# Mutating a nanobody against a DUF5063 protein

The nanobody covers a patch of helices and neighboring strands on a DUF5063 domain-containing protein from unclassified Bacteroidota. Aromatic and aliphatic side chains share this surface with both acidic and basic ones.

Target sequence: MENEQITQSKNVIDFFALVSEFCIYTNEVGNYSLNHILNFYQRILPMIYIKATFLPELNQEDVFAQTFMSDENFEEIMNEIRKKTNDVDFYYALENTLENEPGMVYSFAYDVALIYRYSKDFLNLFQQNLTTSKLSAIEYAKSTFISNWGKVLLRLQRNIHDNLYRTNLN

Starting nanobody: QVQLVESGGGLVQAGGSLRLSCAASGFTFRLALMAWYRQAPGKEREWVAAIDSSGSTTKYADSVKGRFTISRDNAKNTVYLQMNSLKPEDTAVYYCYVYWENDYWGQGTQVTVSA

Predicted complex (target, then binder):
């Protein structure tokens, strides 16, 4: 298929819009209560996951390793989220469901900040005024979805579900 | 390249103390969750303690709470596990762990607590 048709396809545009909304919200996360944050993420993260499954695997050279998002910005986002999660920030999950492995301890705030960084790096590359940059962004998003943030999103989603829908333990 | 190197293990009598260290490199240490895990012979690896990036929040497994203290020094890229009131049940290989986009483990350091 023609490269411009790929970058303008409905699935790619929908993925871009969802990721943009997630980043805008997360950049202002300090303005919201934990409950508001959990409700927003429970809705937007599954939509991002679904659209990521439709992204094409492109044969783009050079899925770059450098990030556009600075460590300082990562830290700011992580710390704002941690202020909200406080004593429930650490959570337990399985890293691998295909092997008999023990569960691992993760940080909610870190994992959200990680998805935010992948999202910002995609957006910065996709919003450049070059078709080759947009194709590289799509390959970056898809390859890192497969190798990393797809599973991070799913364990976060399970933790969000448990926090929102567990019976209250006083 | 992420590297974690544990040290400070050894043989100690029950009731004694040890301090484990983990020197880290190859990632932005001040942003990372750090943890200690252990694996006793014939058992699965289990979580022991975790510390957030700033060092302000810690969490412990019930079996070590009150006896072990995790800490970090972001200037030295080092995480510590102070182990007090050691019991024979604490005998294990202790692993430093970092979550930095993926899971990374050190080689481990042996701790043996004799009766």
């Amino acid at each position: 298929m023609e490269n411009e048709q790929i970058t303008q396809s409905k699935n790619v545009i929908d993925f871009f819009a969802l990721v943009s909304e997630f980043c805008i919200y997360t950049n202002e996360v300090g303005n919201y209560s934990l409950n508001h944050i959990l409700n927003f993420y429970q809705r937007i993260l599954p939509m991002i996951y679904i659209k990521a499954t439709f992204l094409p695997e492109l044969n783009q050279e050079d899925v770059f390793a450098q990030t556009f998002m600075s460590d300082e910005n990562f830290e700011e986002i992580m710390n704002e989220i941690r202020k909200k999660t406080n004593d429930v920030d650490f959570y337990y999950a399985l890293e691998n469901t295909l092997e008999n492995e023990p569960g691992m301890v993760y940080s909610f705030a870190y994992d959200v900040a990680l998805i935010y960084r992948y999202s910002k790096d995609f957006l910065n590359l996709f919003q450049q005024n070059l078709t080759t940059s947009k194709l590289s962004a799509i390959e970056y998003a898809k390859s890192t979805f497969i190798s990393n943030w797809g599973k991070v999103l799913l364990r976060l989603q399970r933790n969000i579900h448990d926090n929102l829908y567990r019976t209250n333990l006083n | 390249q992420v590297q974690l190197v544990e040290s400070g293990g050894g043989l100690v009598q029950a009731g004694g103390s040890l301090r484990l260290s983990c020197a880290a490199s190859g990632f932005t240490f001040r942003l990372a969750l750090m943890a200690w895990y252990r694996q006793a012979p014939g058992k699965e690896r289990e979580w022991v303690a975790a510390i957030d990036s700033s060092g302000s929040t810690t969490k412990y497994a019930d079996s070590v709470k009150g006896r072990f203290t995790i800490s970090r020094d972001n200037a030295k890229n080092t995480v510590y596990l102070q182990m007090n009131s050691l019991k024979p049940e604490d005998t294990a290989v202790y692993y430093c762990y970092v979550y930095w986009e993926n899971d990374y483990w050190g080689q481990g350091t042996q701790v043996t607590v004799s009766a």

Numbering is sequential along each chain, not by an antibody scheme. All structures and effects come from comparing computed complexes; nothing is measured. Every mutation is on the binder, made on the baseline, meaning the best design so far.

## 1. R30->S, L33->P, T57->P

The modeled complex suggests that R30->S, L33->P and T57->P greatly loosen binding. No reliable binding arrangement emerges. In the baseline, R30 in CDR1 forms a salt bridge with target E75, while L33 and T57 both rest against target F90. Serine drops the charge, and two prolines may distort the backbone.

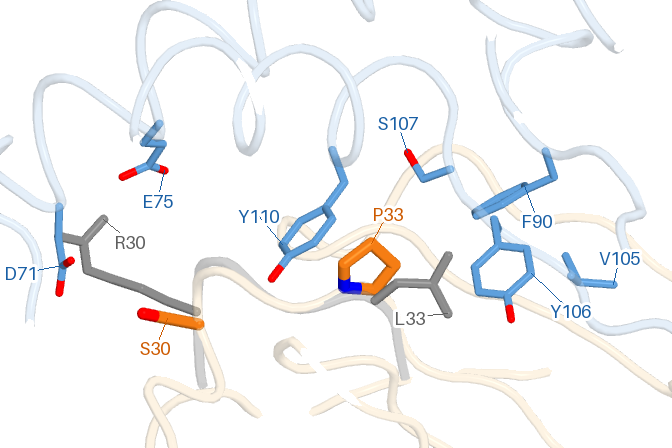
L33->P and R30->S near target E75, F90 and Y106, with old side chains gray, new ones orange and target residues blue. Each close-up shows one of several predicted models, with close polar atoms joined by dashes; only those that persist from model to model count as bonds in the text.

## 2. R30->V, K59->D, Y99->I

With R30->V, K59->D and Y99->I, predicted affinity falls sharply, and the binder's placement is uncertain. Y99 in CDR3 normally packs against target Y106, Y110, L114 and R155, and hydrogen-bonds to R155. Isoleucine has neither the ring nor the hydroxyl. The other mutations remove R30's charge and shorten the chain lying on target F90.

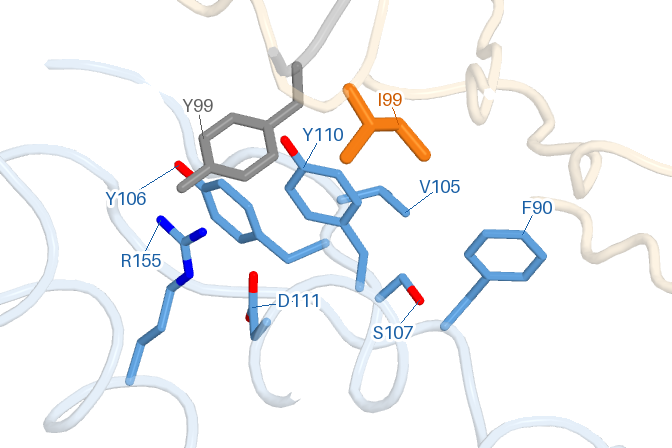
Y99->I with target Y106, Y110 and R155.

## 3. I51->N, K59->E, Y99->M

Judged against the baseline, I51->N, K59->E and Y99->M confer much weaker predicted binding, with no trustworthy complex to inspect. I51 only grazes target F90, so a polar residue there may matter more to the nanobody's fold. The variant also reverses K59's charge and gives up Y99's ring.

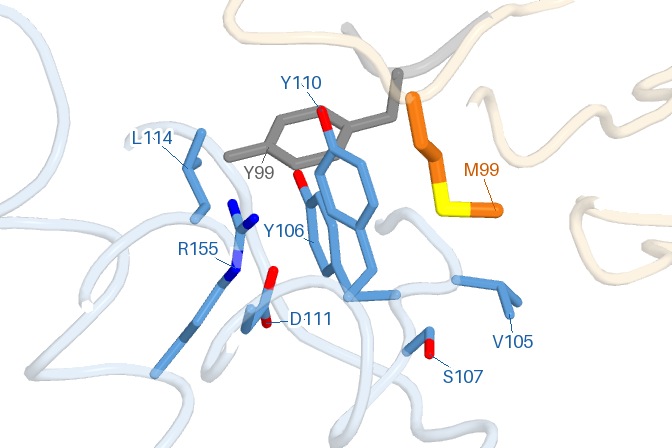
Y99->M with target Y106, Y110, L114 and R155.

## 4. T28->W, Y99->Q, E101->K

T28->W, Y99->Q and E101->K seem to hurt modeled binding badly, leaving the geometry unresolved. Besides losing Y99, the variant replaces T28's hydrogen-bonding hydroxyl at target D71 with a bulky ring. E101 forms a salt bridge with target R117, which lysine would probably repel.

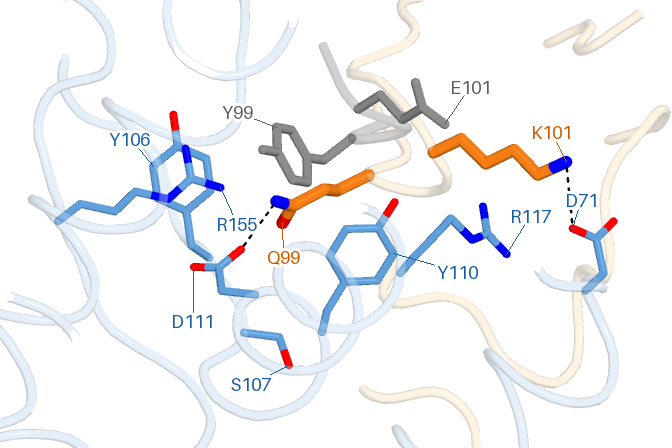
Y99->Q and E101->K with target Y110, R117 and R155.

## 5. D52->S, T57->I, N102->D

For D52->S, T57->I and N102->D, the predicted verdict is a large loss. In CDR2, S52 keeps contact with target F90 but loses the salt bridge to target R82. I57 adds packing on target R82 and N86, while D102 sits near the like-charged target E95. Poorer charge pairing may outweigh the extra packing.

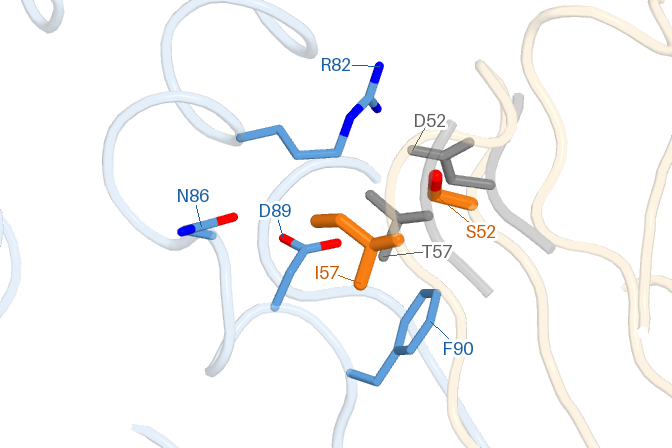
T57->I and D52->S with target R82, N86 and F90.

## 6. Y99->M, W100->I, N102->S

The model suggests that Y99->M, W100->I and N102->S loosen binding. Of tyrosine's partners on the target, M99 keeps only Y106. I100 merely brushes target Y110, where tryptophan packed, and position 102 stays marginal. Two lost rings plausibly leave this surface poorly covered.

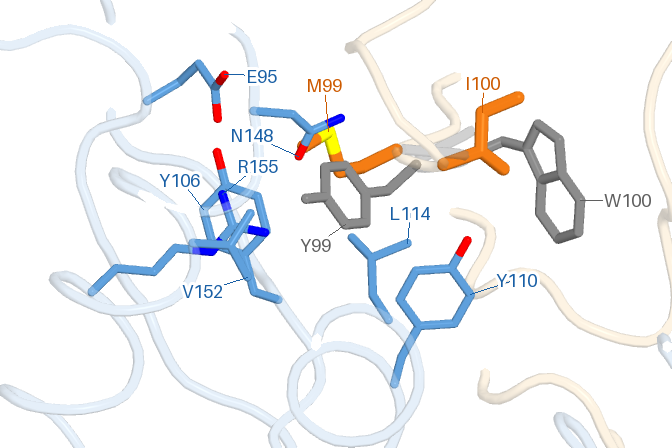
Y99->M and W100->I with target Y106, Y110 and R155.

## 7. L33->Y, D52->E, Y97->F

With L33->Y, D52->E and Y97->F, predicted affinity roughly matches the baseline. Y33 gains a hydrogen bond to the backbone of target V105, E52 preserves the bridge to target R82, and F97 still packs on target M104. Losses elsewhere, including E101's bond to target Y118, may cancel the gain. The starting design remains the baseline.

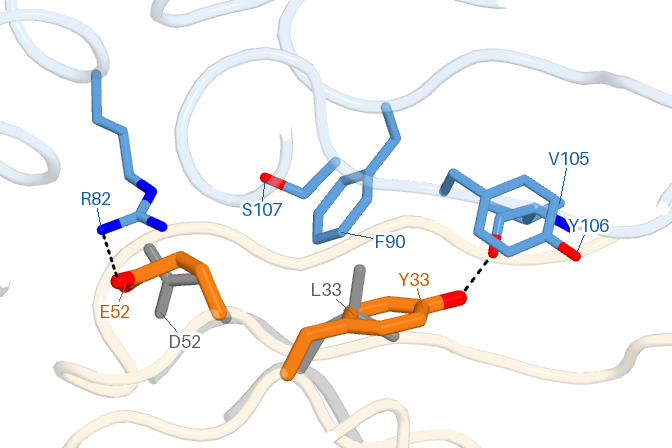
L33->Y and D52->E with target R82, F90 and V105.

## 8. R30->N, L31->A, N102->G

Compared with the baseline, R30->N, L31->A and N102->G confer greatly diminished predicted binding, with no dependable placement. Alanine is too short to reproduce L31's packing on target D71, F74 and E75, and asparagine cannot form R30's salt bridge. CDR1 likely loses much of its grip on this helix.

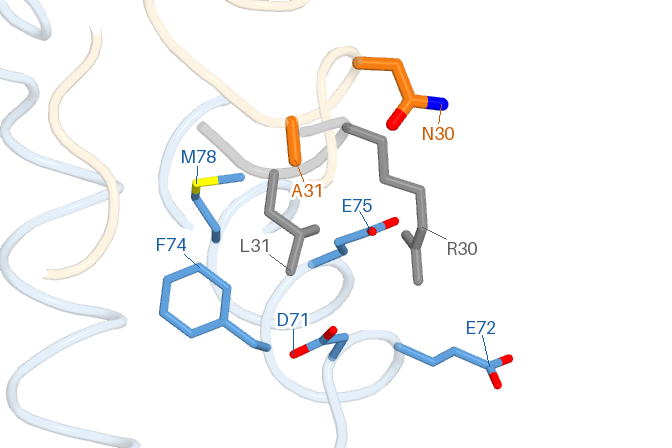
L31->A and R30->N with target D71, F74 and E75.

## 9. S54->D, W100->N, D103->N

S54->D, W100->N and D103->N seem to help modeled binding. D54 turns an idle position into a second salt bridge with target R82. N100 hydrogen-bonds to target Y110 instead of packing on it. N103 replaces a like-charge encounter with target E95 with a hydrogen bond, and packs on target M104. Y97 also gains a bond to target V105's backbone.

Better charge matching is a plausible reason, though no mutation is isolated. All three carry forward into the new baseline.

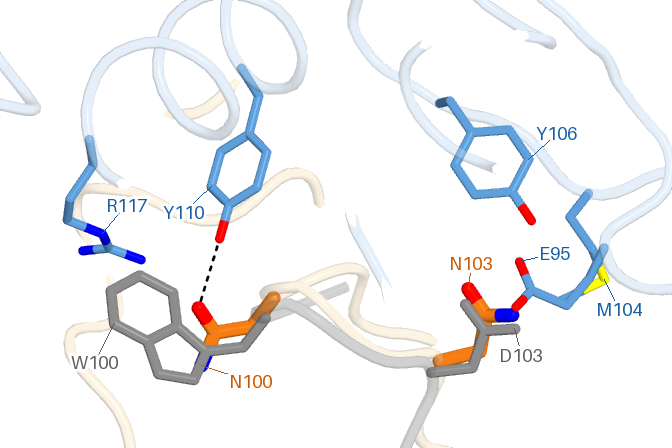
D103->N and W100->N with target E95, M104 and Y110.

## 10. D52->K, Y99->Q, N102->V

D52->K, Y99->Q and N102->V come out as a large predicted loss, without a credible complex. Lysine puts a positive charge where D52 paired with target R82. Glutamine is unlikely to replace Y99, which in this baseline packs on target Y106 and Y110 and hydrogen-bonds to target D111 and R155.

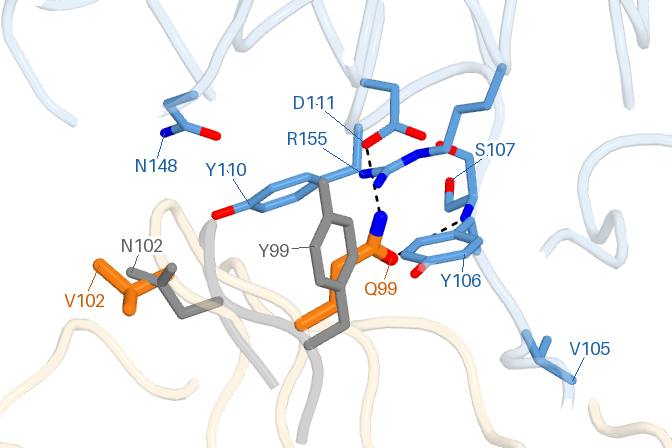
Y99->Q and N102->V with target Y110, D111, N148 and R155.

## 11. A50->F, Y97->F, N103->Y

The modeled complex suggests that A50->F, Y97->F and N103->Y loosen binding substantially. F97 loses the backbone bond to target V105, and Y103 packs on target E95 without asparagine's hydrogen bond. F50 reaches target V105 but may crowd L33, which loses target F90, V105 and Y106. Y97->F also appears in neutral variant 7, but that baseline lacks the Y97 bond.

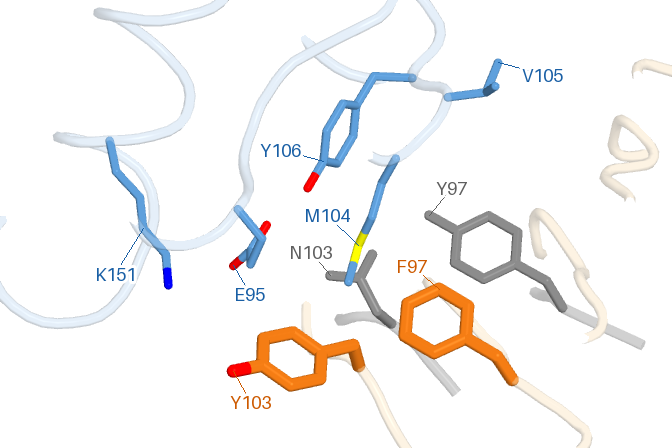
N103->Y and Y97->F with target E95, M104 and V105.

## 12. L33->P, D54->G, N100->W

With L33->P, D54->G and N100->W, predicted affinity decreases. P33 touches target S107 and Y110 but gives up F90, V105 and Y106. Glycine removes one salt bridge to target R82, and the restored tryptophan only skims target Y110. Any of these could contribute.

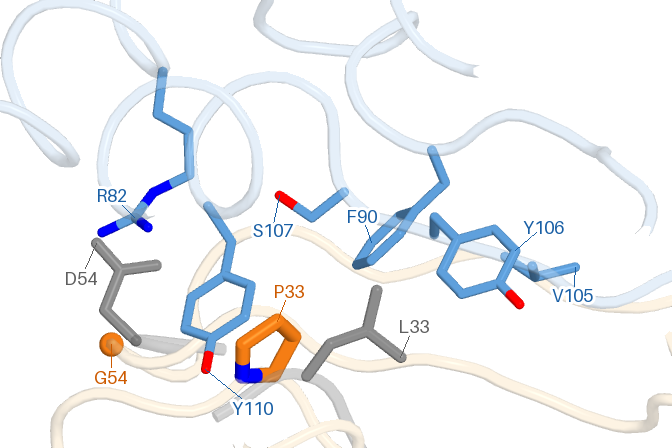
L33->P and D54->G with target R82, F90 and Y106.

## 13. A32->N, D52->S, N102->D

Judged against the baseline, A32->N, D52->S and N102->D confer improved predicted binding. Their own contacts hardly explain it: N32 grazes target Y110, S52 gives up a salt bridge, and D102 has no steady partner. Elsewhere, framework Y37 gains contacts with target P102 and G103, and Y99 regains packing on target R155.

Two of these mutations also occur in variant 5. Here D54 still pairs with target R82, which may make D52 dispensable, although the variants differ in other ways too. All three join the baseline.

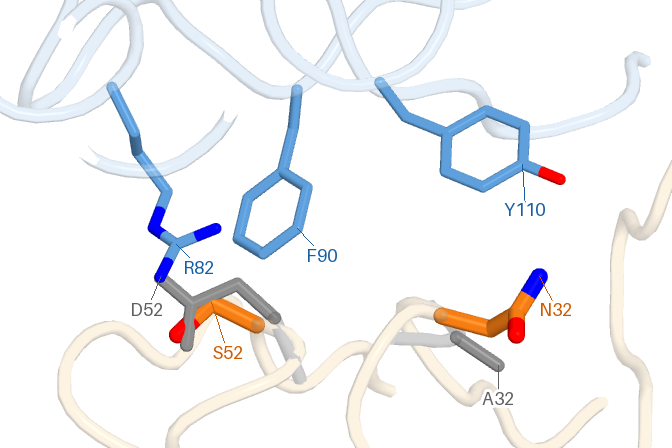
D52->S and A32->N with target R82, F90 and Y110.

## 14. S52->G, D54->E, N100->R

S52->G, D54->E and N100->R seem to hurt modeled binding severely. E54 keeps the bridge to target R82, and the other two positions touch the target only lightly before and after, so local contacts explain little. Y37 loses its new hold on target P102 and G103, suggesting that the binder shifts.

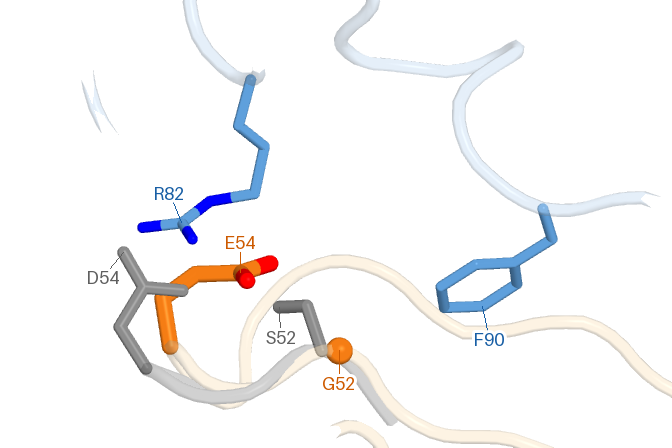
D54->E and S52->G with target R82 and F90.

## 15. S53->Q, Y99->K, E101->T

The prediction for S53->Q, Y99->K and E101->T is a large loss, with no reliable arrangement. Lysine replaces the ring beside positively charged target R155. Threonine cannot reproduce E101's salt bridge to target R117, and glutamine may be too long to keep S53's hydrogen bond to target R82.

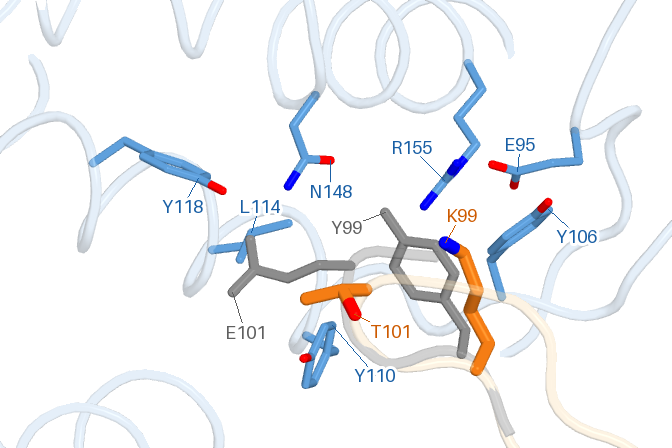
Y99->K and E101->T with target Y110, Y118 and R155.

## What this target wants

The best design is variant 13, carrying A32->N, D52->S, S54->D, W100->N, N102->D and D103->N. Its interface is confidently modeled, and its predicted binding is far better than the start's.

Final nanobody: QVQLVESGGGLVQAGGSLRLSCAASGFTFRLNLMAWYRQAPGKEREWVAAISSDGSTTKYADSVKGRFTISRDNAKNTVYLQMNSLKPEDTAVYYCYVYNEDNYWGQGTQVTVSA

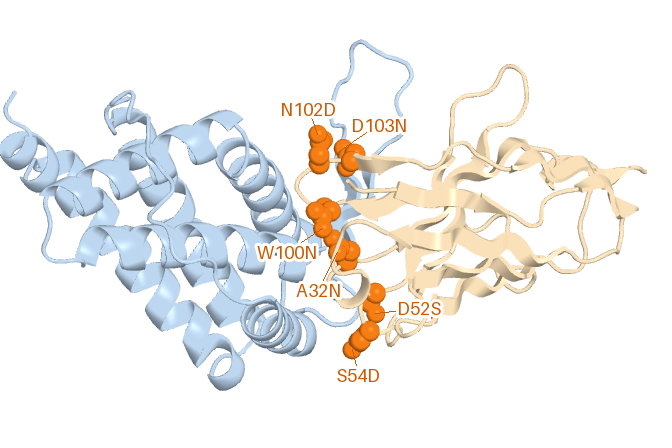
The final complex, with target pale blue, binder pale orange and side chains that differ from the start as orange spheres.

The predictions favor keeping tyrosine at binder position 99, against target Y106, Y110 and R155. Every variant replacing it fares worse, though always alongside other mutations. They also favor matched charges on the binder: R30 facing target E72 and E75, D54 facing target R82, E101 facing target R117, and neutral N103 near target E95.

Binder L31 supplies hydrophobic packing on target F74, and L33, A50, T57 and K59 cover target F90. Binder Y37 and Y97 use their hydroxyls to bond with the target backbone at V105, while framework W105 packs on target M104.

The predictions argue against combinations that put proline at binder position 33, bulk at 50, lysine opposite the target's arginines, or nothing acidic beside target R82.